Student: A phenylalanine stands out on the helix near the end of this target, a bacterial DUF3883 domain-containing protein. Our starting design is a 63-residue minibinder that lays two helices against that region.

Target: MSKRPEITKMLSLSIRRHINQRNDPRIYWAAEVTFDYGTSNAIRVDFMRFKPVNNTISGIEKGDFYCYEVKSSVEDFHSKNGHNFIGDFNYYVMTENVYRQVKNEIPYKVGVYVPGQKNCRGDWYELRSVKKAARKDRKRSVSEMLLMMFRSAAREIV

Starting binder: RPLTPEERARREVERAARRTLDRLHAIVLREVRRSGGRVTPLALDLVIFALDFVQAVRRWRAR

The two are predicted to dock like this:
């Protein structure tokens, strides 16, 4: 079996922990968030994180979405899937080895996280930023993004 | 082998959480449909409430 599924699992566990490792109740997140399901334009975001400015409606409407796409290999990076950067900030999550091979192909505004220090009890790593994301103008409304996050998170929970 | 009392209780809570999430989803969609597809302040509040519930279930499951 290729190492690709094991690497995907490790990267996915690492980003889950990175998103809300402090258990902050104001951090919302979901995995495998789908948009335009059932159409030819359907997309899926691997991980999505939302940080509101504050608890008011205005603060929620001004909040930022962070989207993450896991790339377990150079082949995975070169595939057509997983390049839908619809958040305010967007990232690849990949190994440092993959990053070094694809570094010059990463879009200007897209950031990159790679595994750093391994957690002593788990099969996950602290993620290290090796490229910062630049803010992108988000086209989808806060409400659509949050609704789709809720649908995905609810589907996963039980 | 049969479930322990703790395992049975946990499964019952998980089923109740699923039923609640399904109801919240239906309520949110109904509000969005009622307002002509627009996201009103009420619809946004309902979505946030639903996400807060998801976060509470996540914390409970992690214990």
């Amino acid at each position: 079996m290729s190492k690709r599924p094991e690497i995907t699992k490790m990267l996915s566990l690492s980003i889950r922990r990175h998103i809300n490792q402090r258990n902050d109740p104001r951090i919302y997140w979901a995995a495998e968030v789908t948009f335009d399901y059932g159409t030819s334009n359907a997309i899926r975001v691997d991980f999505m994180r939302f940080k509101p400015v504050n608890n008011t409606i205005s603060g929620i409407e001004k909040g930022d979405f962070y989207c993450y796409e896991v790339k377990s290999s150079v082949e995975d990076f070169h595939s057509k899937n997983g390049h839908n950067f619809i958040g305010d900030f967007n990232y690849y999550v990949m190994t440092e080895n993959v990053y070094r091979q694809v570094k010059n192909e990463i879009p200007y505004k897209v950031g990159v996280y790679v595994p750093g220090q391994k957690n002593c009890r788990g099969d996950w790593y602290e993620l290290r930023s090796v490229k910062k994301a630049a803010r992108k103008d988000r086209k989808r409304s806060v409400s659509e993004m949050l609704l789709m996050m809720f649908r995905s998170a609810a589907r996963e929970i039980v | 082998r049969p479930l322990t009392p703790e395992e049975r209780a946990r499964r019952e809570v998980e089923r109740a959480a699923r039923r609640t999430l399904d109801r919240l989803h239906a309520i949110v969609l109904r509000e969005v449909r009622r307002s002509g597809g627009r996201v009103t302040p009420l619809a946004l509040d309902l979505v946030i409430f639903a996400l807060d519930f998801v976060q509470a279930v996540r914390r409970w499951r992690a214990r």

Tutor: That is the target's Phe150; any residue numbered above 63 is the target's, and replacements are always in the binder. The structures and binding effects here are model predictions, so experiments might show something different.

Student: The binder's Arg18 and Arg58 hydrogen-bond to the target's backbone at Ala154 and Trp29, respectively. Is R18L+R58Y predicted to be harmful or helpful?

Tutor: Very harmful. The variant cannot be placed reliably on the target. Losing those hydrogen bonds may be responsible, though the two replacements can't be separated.

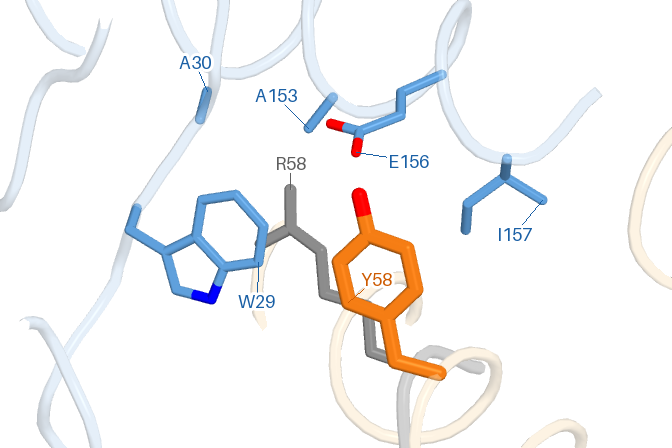
R58Y near the target's Trp29 and Glu156, with the old side chain gray, the new one orange and target residues blue. These views use one predicted model apiece and draw its polar contacts as dashes; the text counts only contacts that most of the models share.

Student: The binder's Val54 rests against Phe150, Ala153 and Ile157. Would V54I be a step backward?

Tutor: No, a predicted step forward. Isoleucine keeps those neighbors and reaches Ala154, so its extra carbon probably fills spare hydrophobic space. This becomes the best design so far.

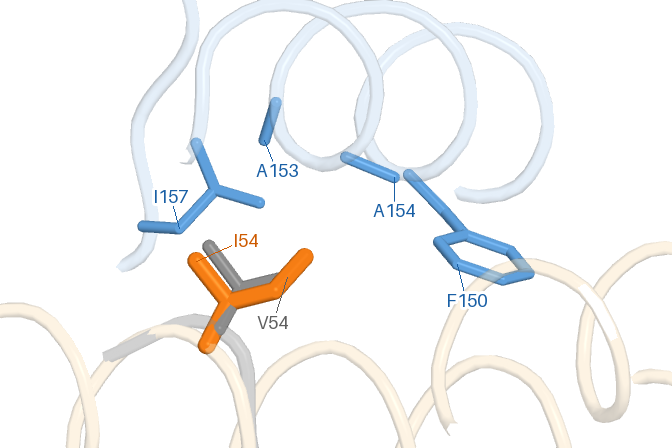
V54I with the target's Phe150, Ala153, Ala154 and Ile157.

Student: I only have budget for variants expected to improve binding. The binder's Leu24 grazes Phe150, and its Leu44 brushes the target's Glu61, Ser143 and Leu146. Does L24M+L44A qualify?

Tutor: It doesn't; predicted binding goes down. Met24 still only grazes Phe150, Ala44 meets the target's Ile60, and the binder's Leu51 loses Leu146. Shrinking position 44 may loosen this end of the interface.

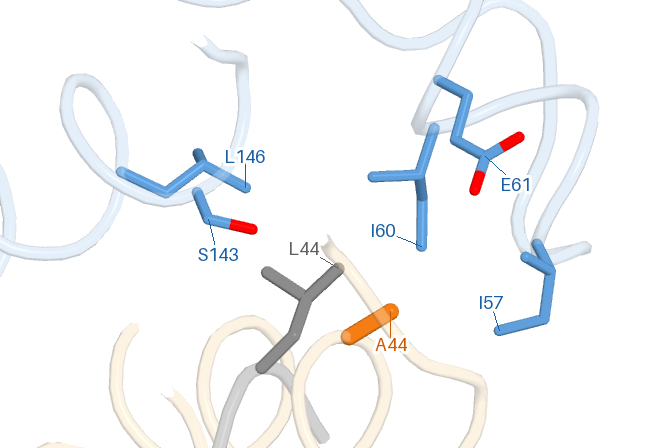
L44A near the target's Ile60, Glu61, Ser143 and Leu146.

Student: In the best design so far, Arg18 still bonds to Ala154, while Arg58 bonds to the target's Trp29 and forms a salt bridge with Glu156. Does R18M+R58E weaken the interaction?

Tutor: Yes, severely in the prediction, and no dependable binding arrangement emerges. Glutamate would put a negative charge near Glu156, a plausible cause, although Arg18 is lost too.

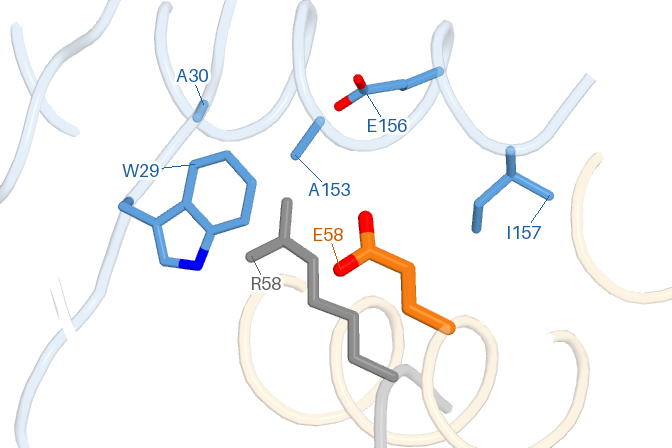
R58E near the target's Trp29 and Glu156.

Student: The binder's Ala50 lies against Phe150. Is A50D harmful or helpful to the complex?

Tutor: Harmful, by the prediction. Aspartate still touches Phe150, but the binder's Val47 no longer does. Burying a carboxylate against an aromatic ring likely sheds water without compensation.

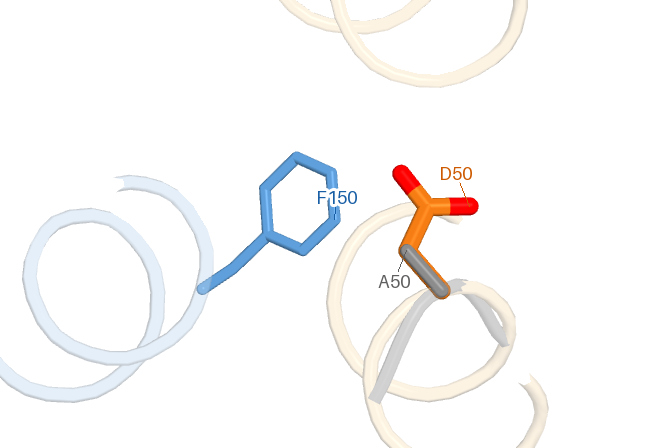
A50D beside the target's Phe150.

Student: The binder's Leu29 has no consistent partner, while its Val47 contacts Leu146, Leu147 and Phe150. Would L29F+V47T be a step backward?

Tutor: No, modelled binding improves, and both replacements join Ile54 in the best design so far. Phe29 spreads across Leu147, Met148, Phe150 and Arg151, while Thr47 keeps Leu146 and Phe150. The binder's Val28 also gains Phe150, and its Val39 gains Leu147. The ring's added coverage is the likelier explanation, but neither replacement is tested alone.

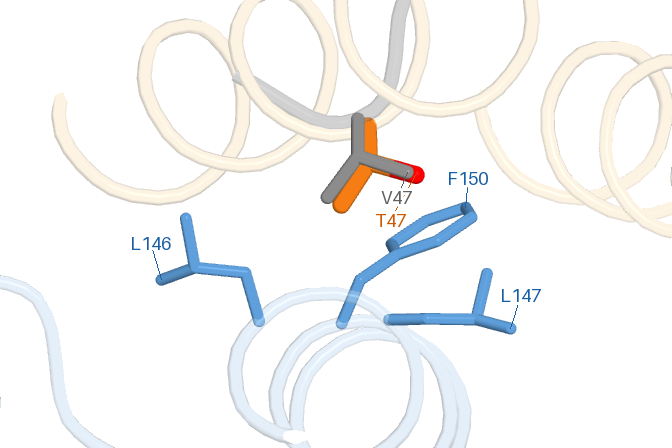
V47T with the target's Leu146, Leu147 and Phe150.

Student: With Phe29 covering that patch and Arg18 bonded to Ala154, does R18Q+F29L earn a place in my budget?

Tutor: It doesn't; predicted binding falls sharply. Gln18 preserves the backbone hydrogen bond, but Leu29 finds no lasting contact, and the gains at the binder's Val28 and Val39 disappear. That points toward the missing ring.

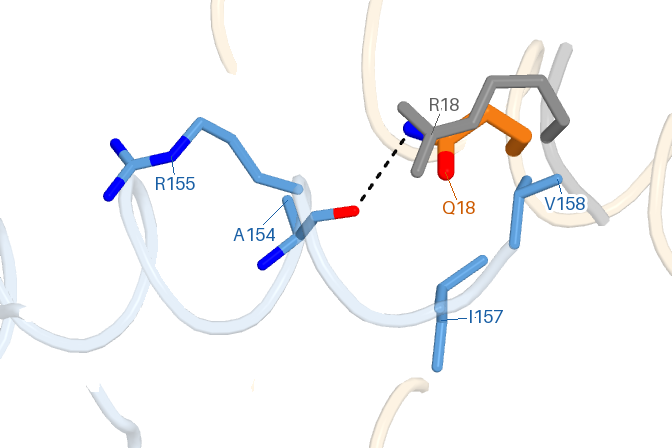
R18Q near the target's Ala154, Ile157 and Val158.

Student: The binder's Leu24 skims Phe150, and its Thr47 sits against Leu146 and Phe150. Does L24I+T47G weaken the interaction?

Tutor: Yes, the predicted loss is large, with no trustworthy placement of the binder. Glycine removes a contacting side chain and tends to destabilize helices, though Ile24 could contribute.

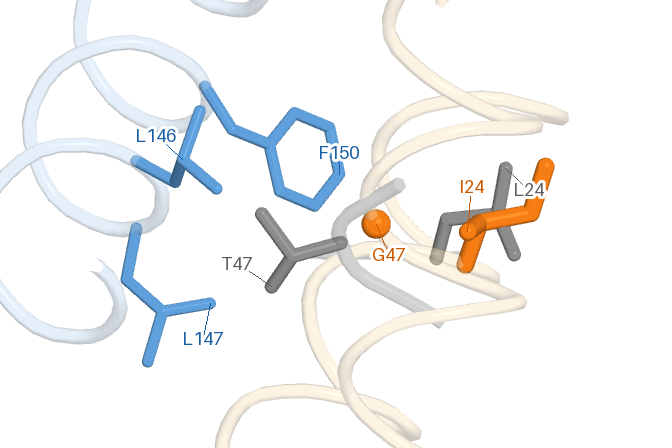
T47G and L24I near the target's Leu146, Leu147 and Phe150.

Student: Arg18 bonds to Ala154 and touches Val158, while the binder's Arg61 only brushes Ile157 and Val158. Is R18F+R61I harmful or helpful?

Tutor: Neither; it is predicted to be roughly neutral and isn't kept. Phe18 leans on Ile157, Ile61 leans on Val158, and the binder's Arg58 gains a hydrogen bond to Ile157's backbone. These may offset the lost bond to Ala154. Arg18 thus seems replaceable, which casts suspicion on position 58 in the earlier double-arginine variants.

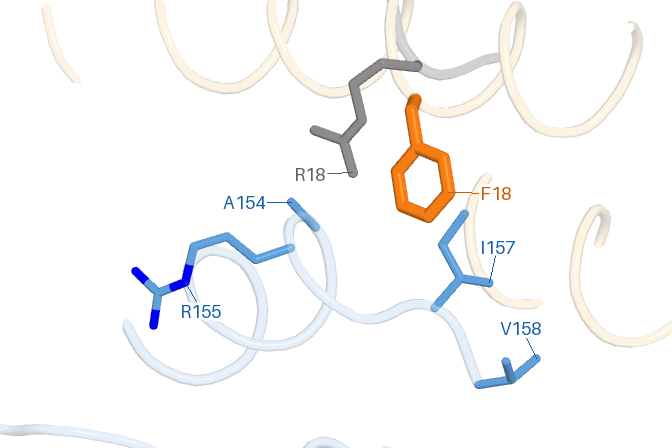
R18F near the target's Ala154, Ile157 and Val158.

Student: The binder's Glu14 just reaches Val158, and its His25 lightly touches Phe150 and Arg151. Would E14D+H25Y be a step backward?

Tutor: Yes, predicted binding worsens. Asp14 has no regular partner, yet Tyr25 contacts both Phe150 and Arg151 and hydrogen-bonds to the latter. The contacts don't explain the decline; aspartate's poorer fit in helices is one possibility.

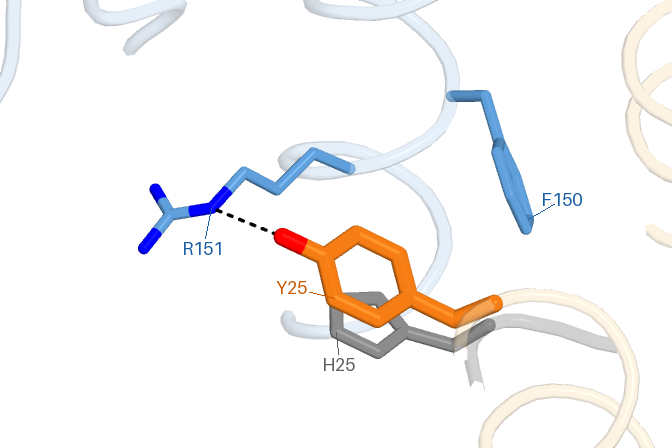
H25Y with the target's Phe150 and Arg151.

Student: The binder's loop residue Val39 touches Ser143 and Leu147, and its Leu51 nestles among the target's Tyr28, Leu146, Met149 and Phe150. Does V39S+L51F qualify for my budget?

Tutor: It doesn't; computed binding drops steeply. Ser39 hydrogen-bonds to Ser143 but gives up Leu147, and Phe51 trades Leu146 for Ala153. Farther off, the binder's Arg18 loses its bond to Ala154. The bulky ring may shift the whole binder, though the loop's lost hydrophobic contact could also matter.

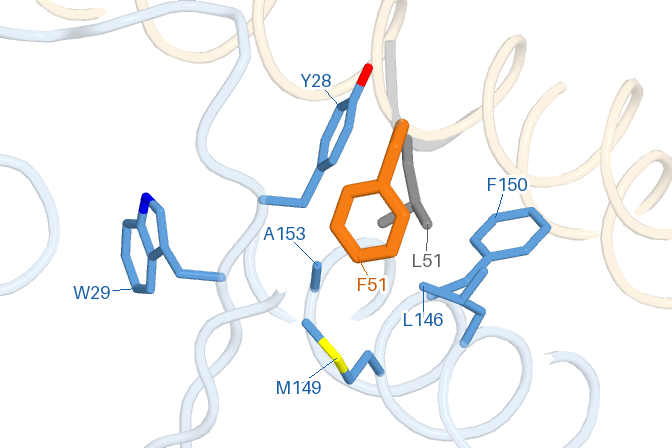
L51F among the target's Tyr28, Leu146, Met149, Phe150 and Ala153.

Student: Back to the binder's Glu14 and His25, with their light touches on Val158, Phe150 and Arg151. Does E14M+H25Q weaken the interaction?

Tutor: No, it is predicted to tighten, and both replacements enter the best design so far. Gln25 settles against Phe150, while Met14 only skims Ile157. Flexible glutamine may fit beside the ring better, but such modest contact changes leave the credit uncertain.

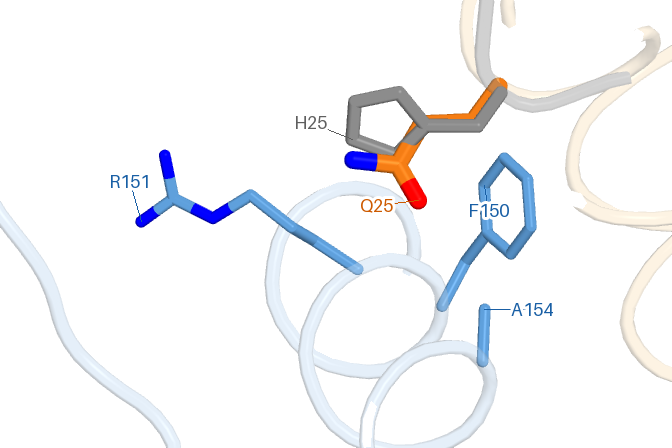
H25Q near the target's Phe150, Arg151 and Ala154.

Student: The binder's Leu21 contacts Ala154 and Ile157, and its Val57 also meets Ile157. Is L21A+V57A harmful or helpful?

Tutor: Strongly harmful in the prediction. Ala21 retains only Ala154, and Ala57 loses touch with the target. New hydrogen bonds elsewhere apparently can't make up for removing hydrophobic cover from Ile157.

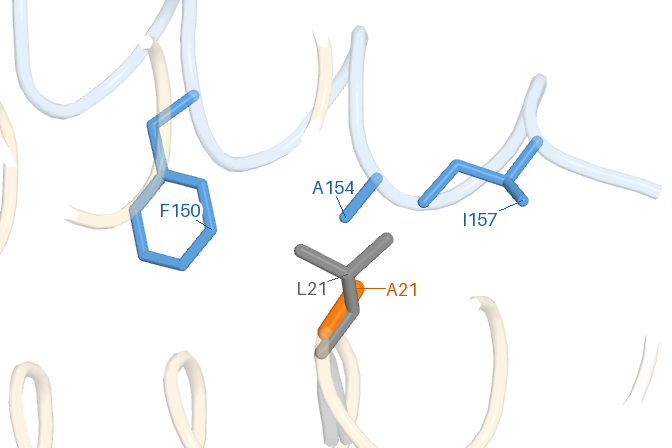
L21A near the target's Phe150, Ala154 and Ile157.

Student: In the best design so far, Arg61 hydrogen-bonds to Ile157's backbone. Would R61L be a step backward?

Tutor: No, the prediction is more like standing still, so Arg61 stays. Leucine makes no persistent contact, while the binder's Gln55 gains a backbone bond to the target's Asp24. Arg61's bond lies at the edge, where competition from water probably limits its value.

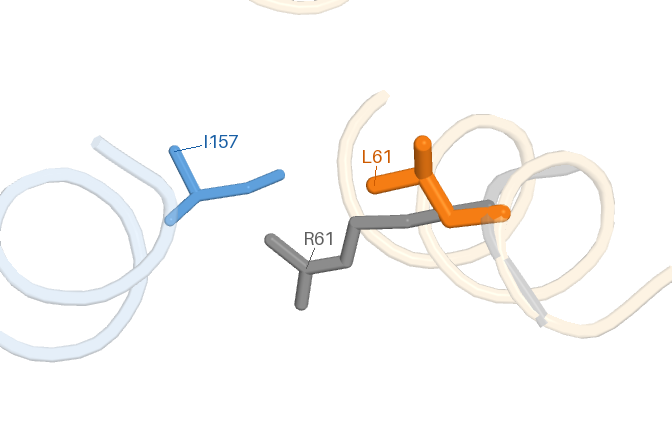
R61L beside the target's Ile157.

Student: The binder's Phe29 covers Leu147, Met148 and Arg151, and its Val32 brushes Leu147. Does F29V+V32W make my budget?

Tutor: It doesn't; expected binding goes far down. Val29 reaches only Leu147, Trp32 meets Ser143, and the binder's Val39, Leu44 and Leu51 each lose a contact. Tryptophan may crowd the interface, but both variants that remove Phe29 do much worse, suggesting that its ring matters.

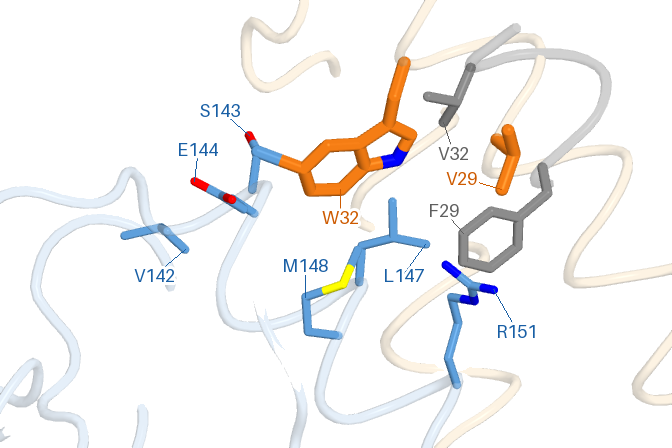
F29V and V32W near the target's Ser143, Leu147, Met148 and Arg151.

Student: The binder's Ala50 still lies against Phe150. Does A50G weaken the interaction?

Tutor: No, the modelled interaction is essentially unaffected, and alanine stays. Glycine hardly reaches Phe150, but the binder's Leu24 moves into contact with it. The methyl seems dispensable, so aspartate's trouble was probably its charge or size.

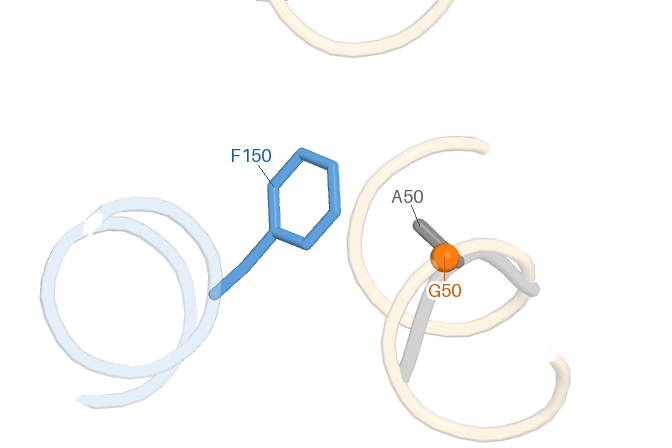
A50G beside the target's Phe150.

Student: Which design is best overall?

Tutor: The one carrying E14M+H25Q+L29F+V47T+V54I. It is predicted to bind far better than the start, with a confidently modelled interface.

Final binder: RPLTPEERARREVMRAARRTLDRLQAIVFREVRRSGGRVTPLALDLTIFALDFIQAVRRWRAR

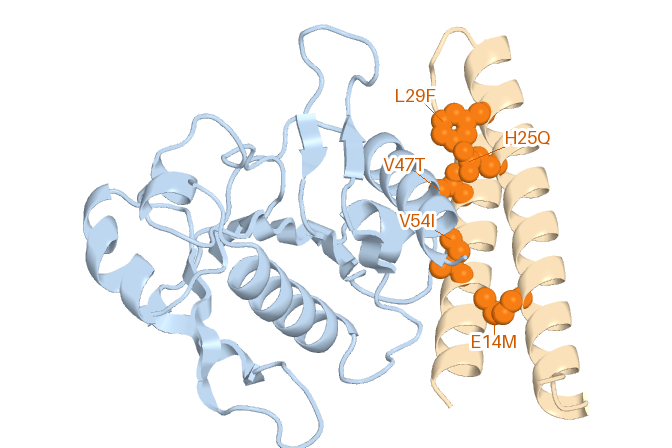
The final complex, with the target pale blue, the binder pale orange and side chains that differ from the start as orange spheres.

Student: So what does this target want from a binder?

Tutor: The predictions favor a close, largely hydrophobic fit along the helix bearing Phe150. Binder positions 25, 28, 47, 50, 51 and 54 surround that ring, with glutamine at 25, threonine at 47, a small uncharged residue at 50, leucine at 51 and isoleucine at 54. They also favor phenylalanine at 29 over Leu147, Met148 and Arg151, the binder's Leu21 and Val57 against Ile157, and its Val39 and Leu44 near Ser143.

Among polar contacts, the binder's Arg58 looks worth keeping for the target's Trp29 and Glu156. The binder's Asp52 and Gln55 bond to the target's Tyr28 and Ile27, but go untested. Positions 18 and 61 appear more tolerant.

The predictions argue against aspartate at 50 and, less certainly because those replacements come in pairs, against glutamate or tyrosine at 58, glycine at 47, a ring at 51, and shrinking the side chains at 21, 29, 44 or 57. An added hydrogen bond is no guarantee of better predicted binding.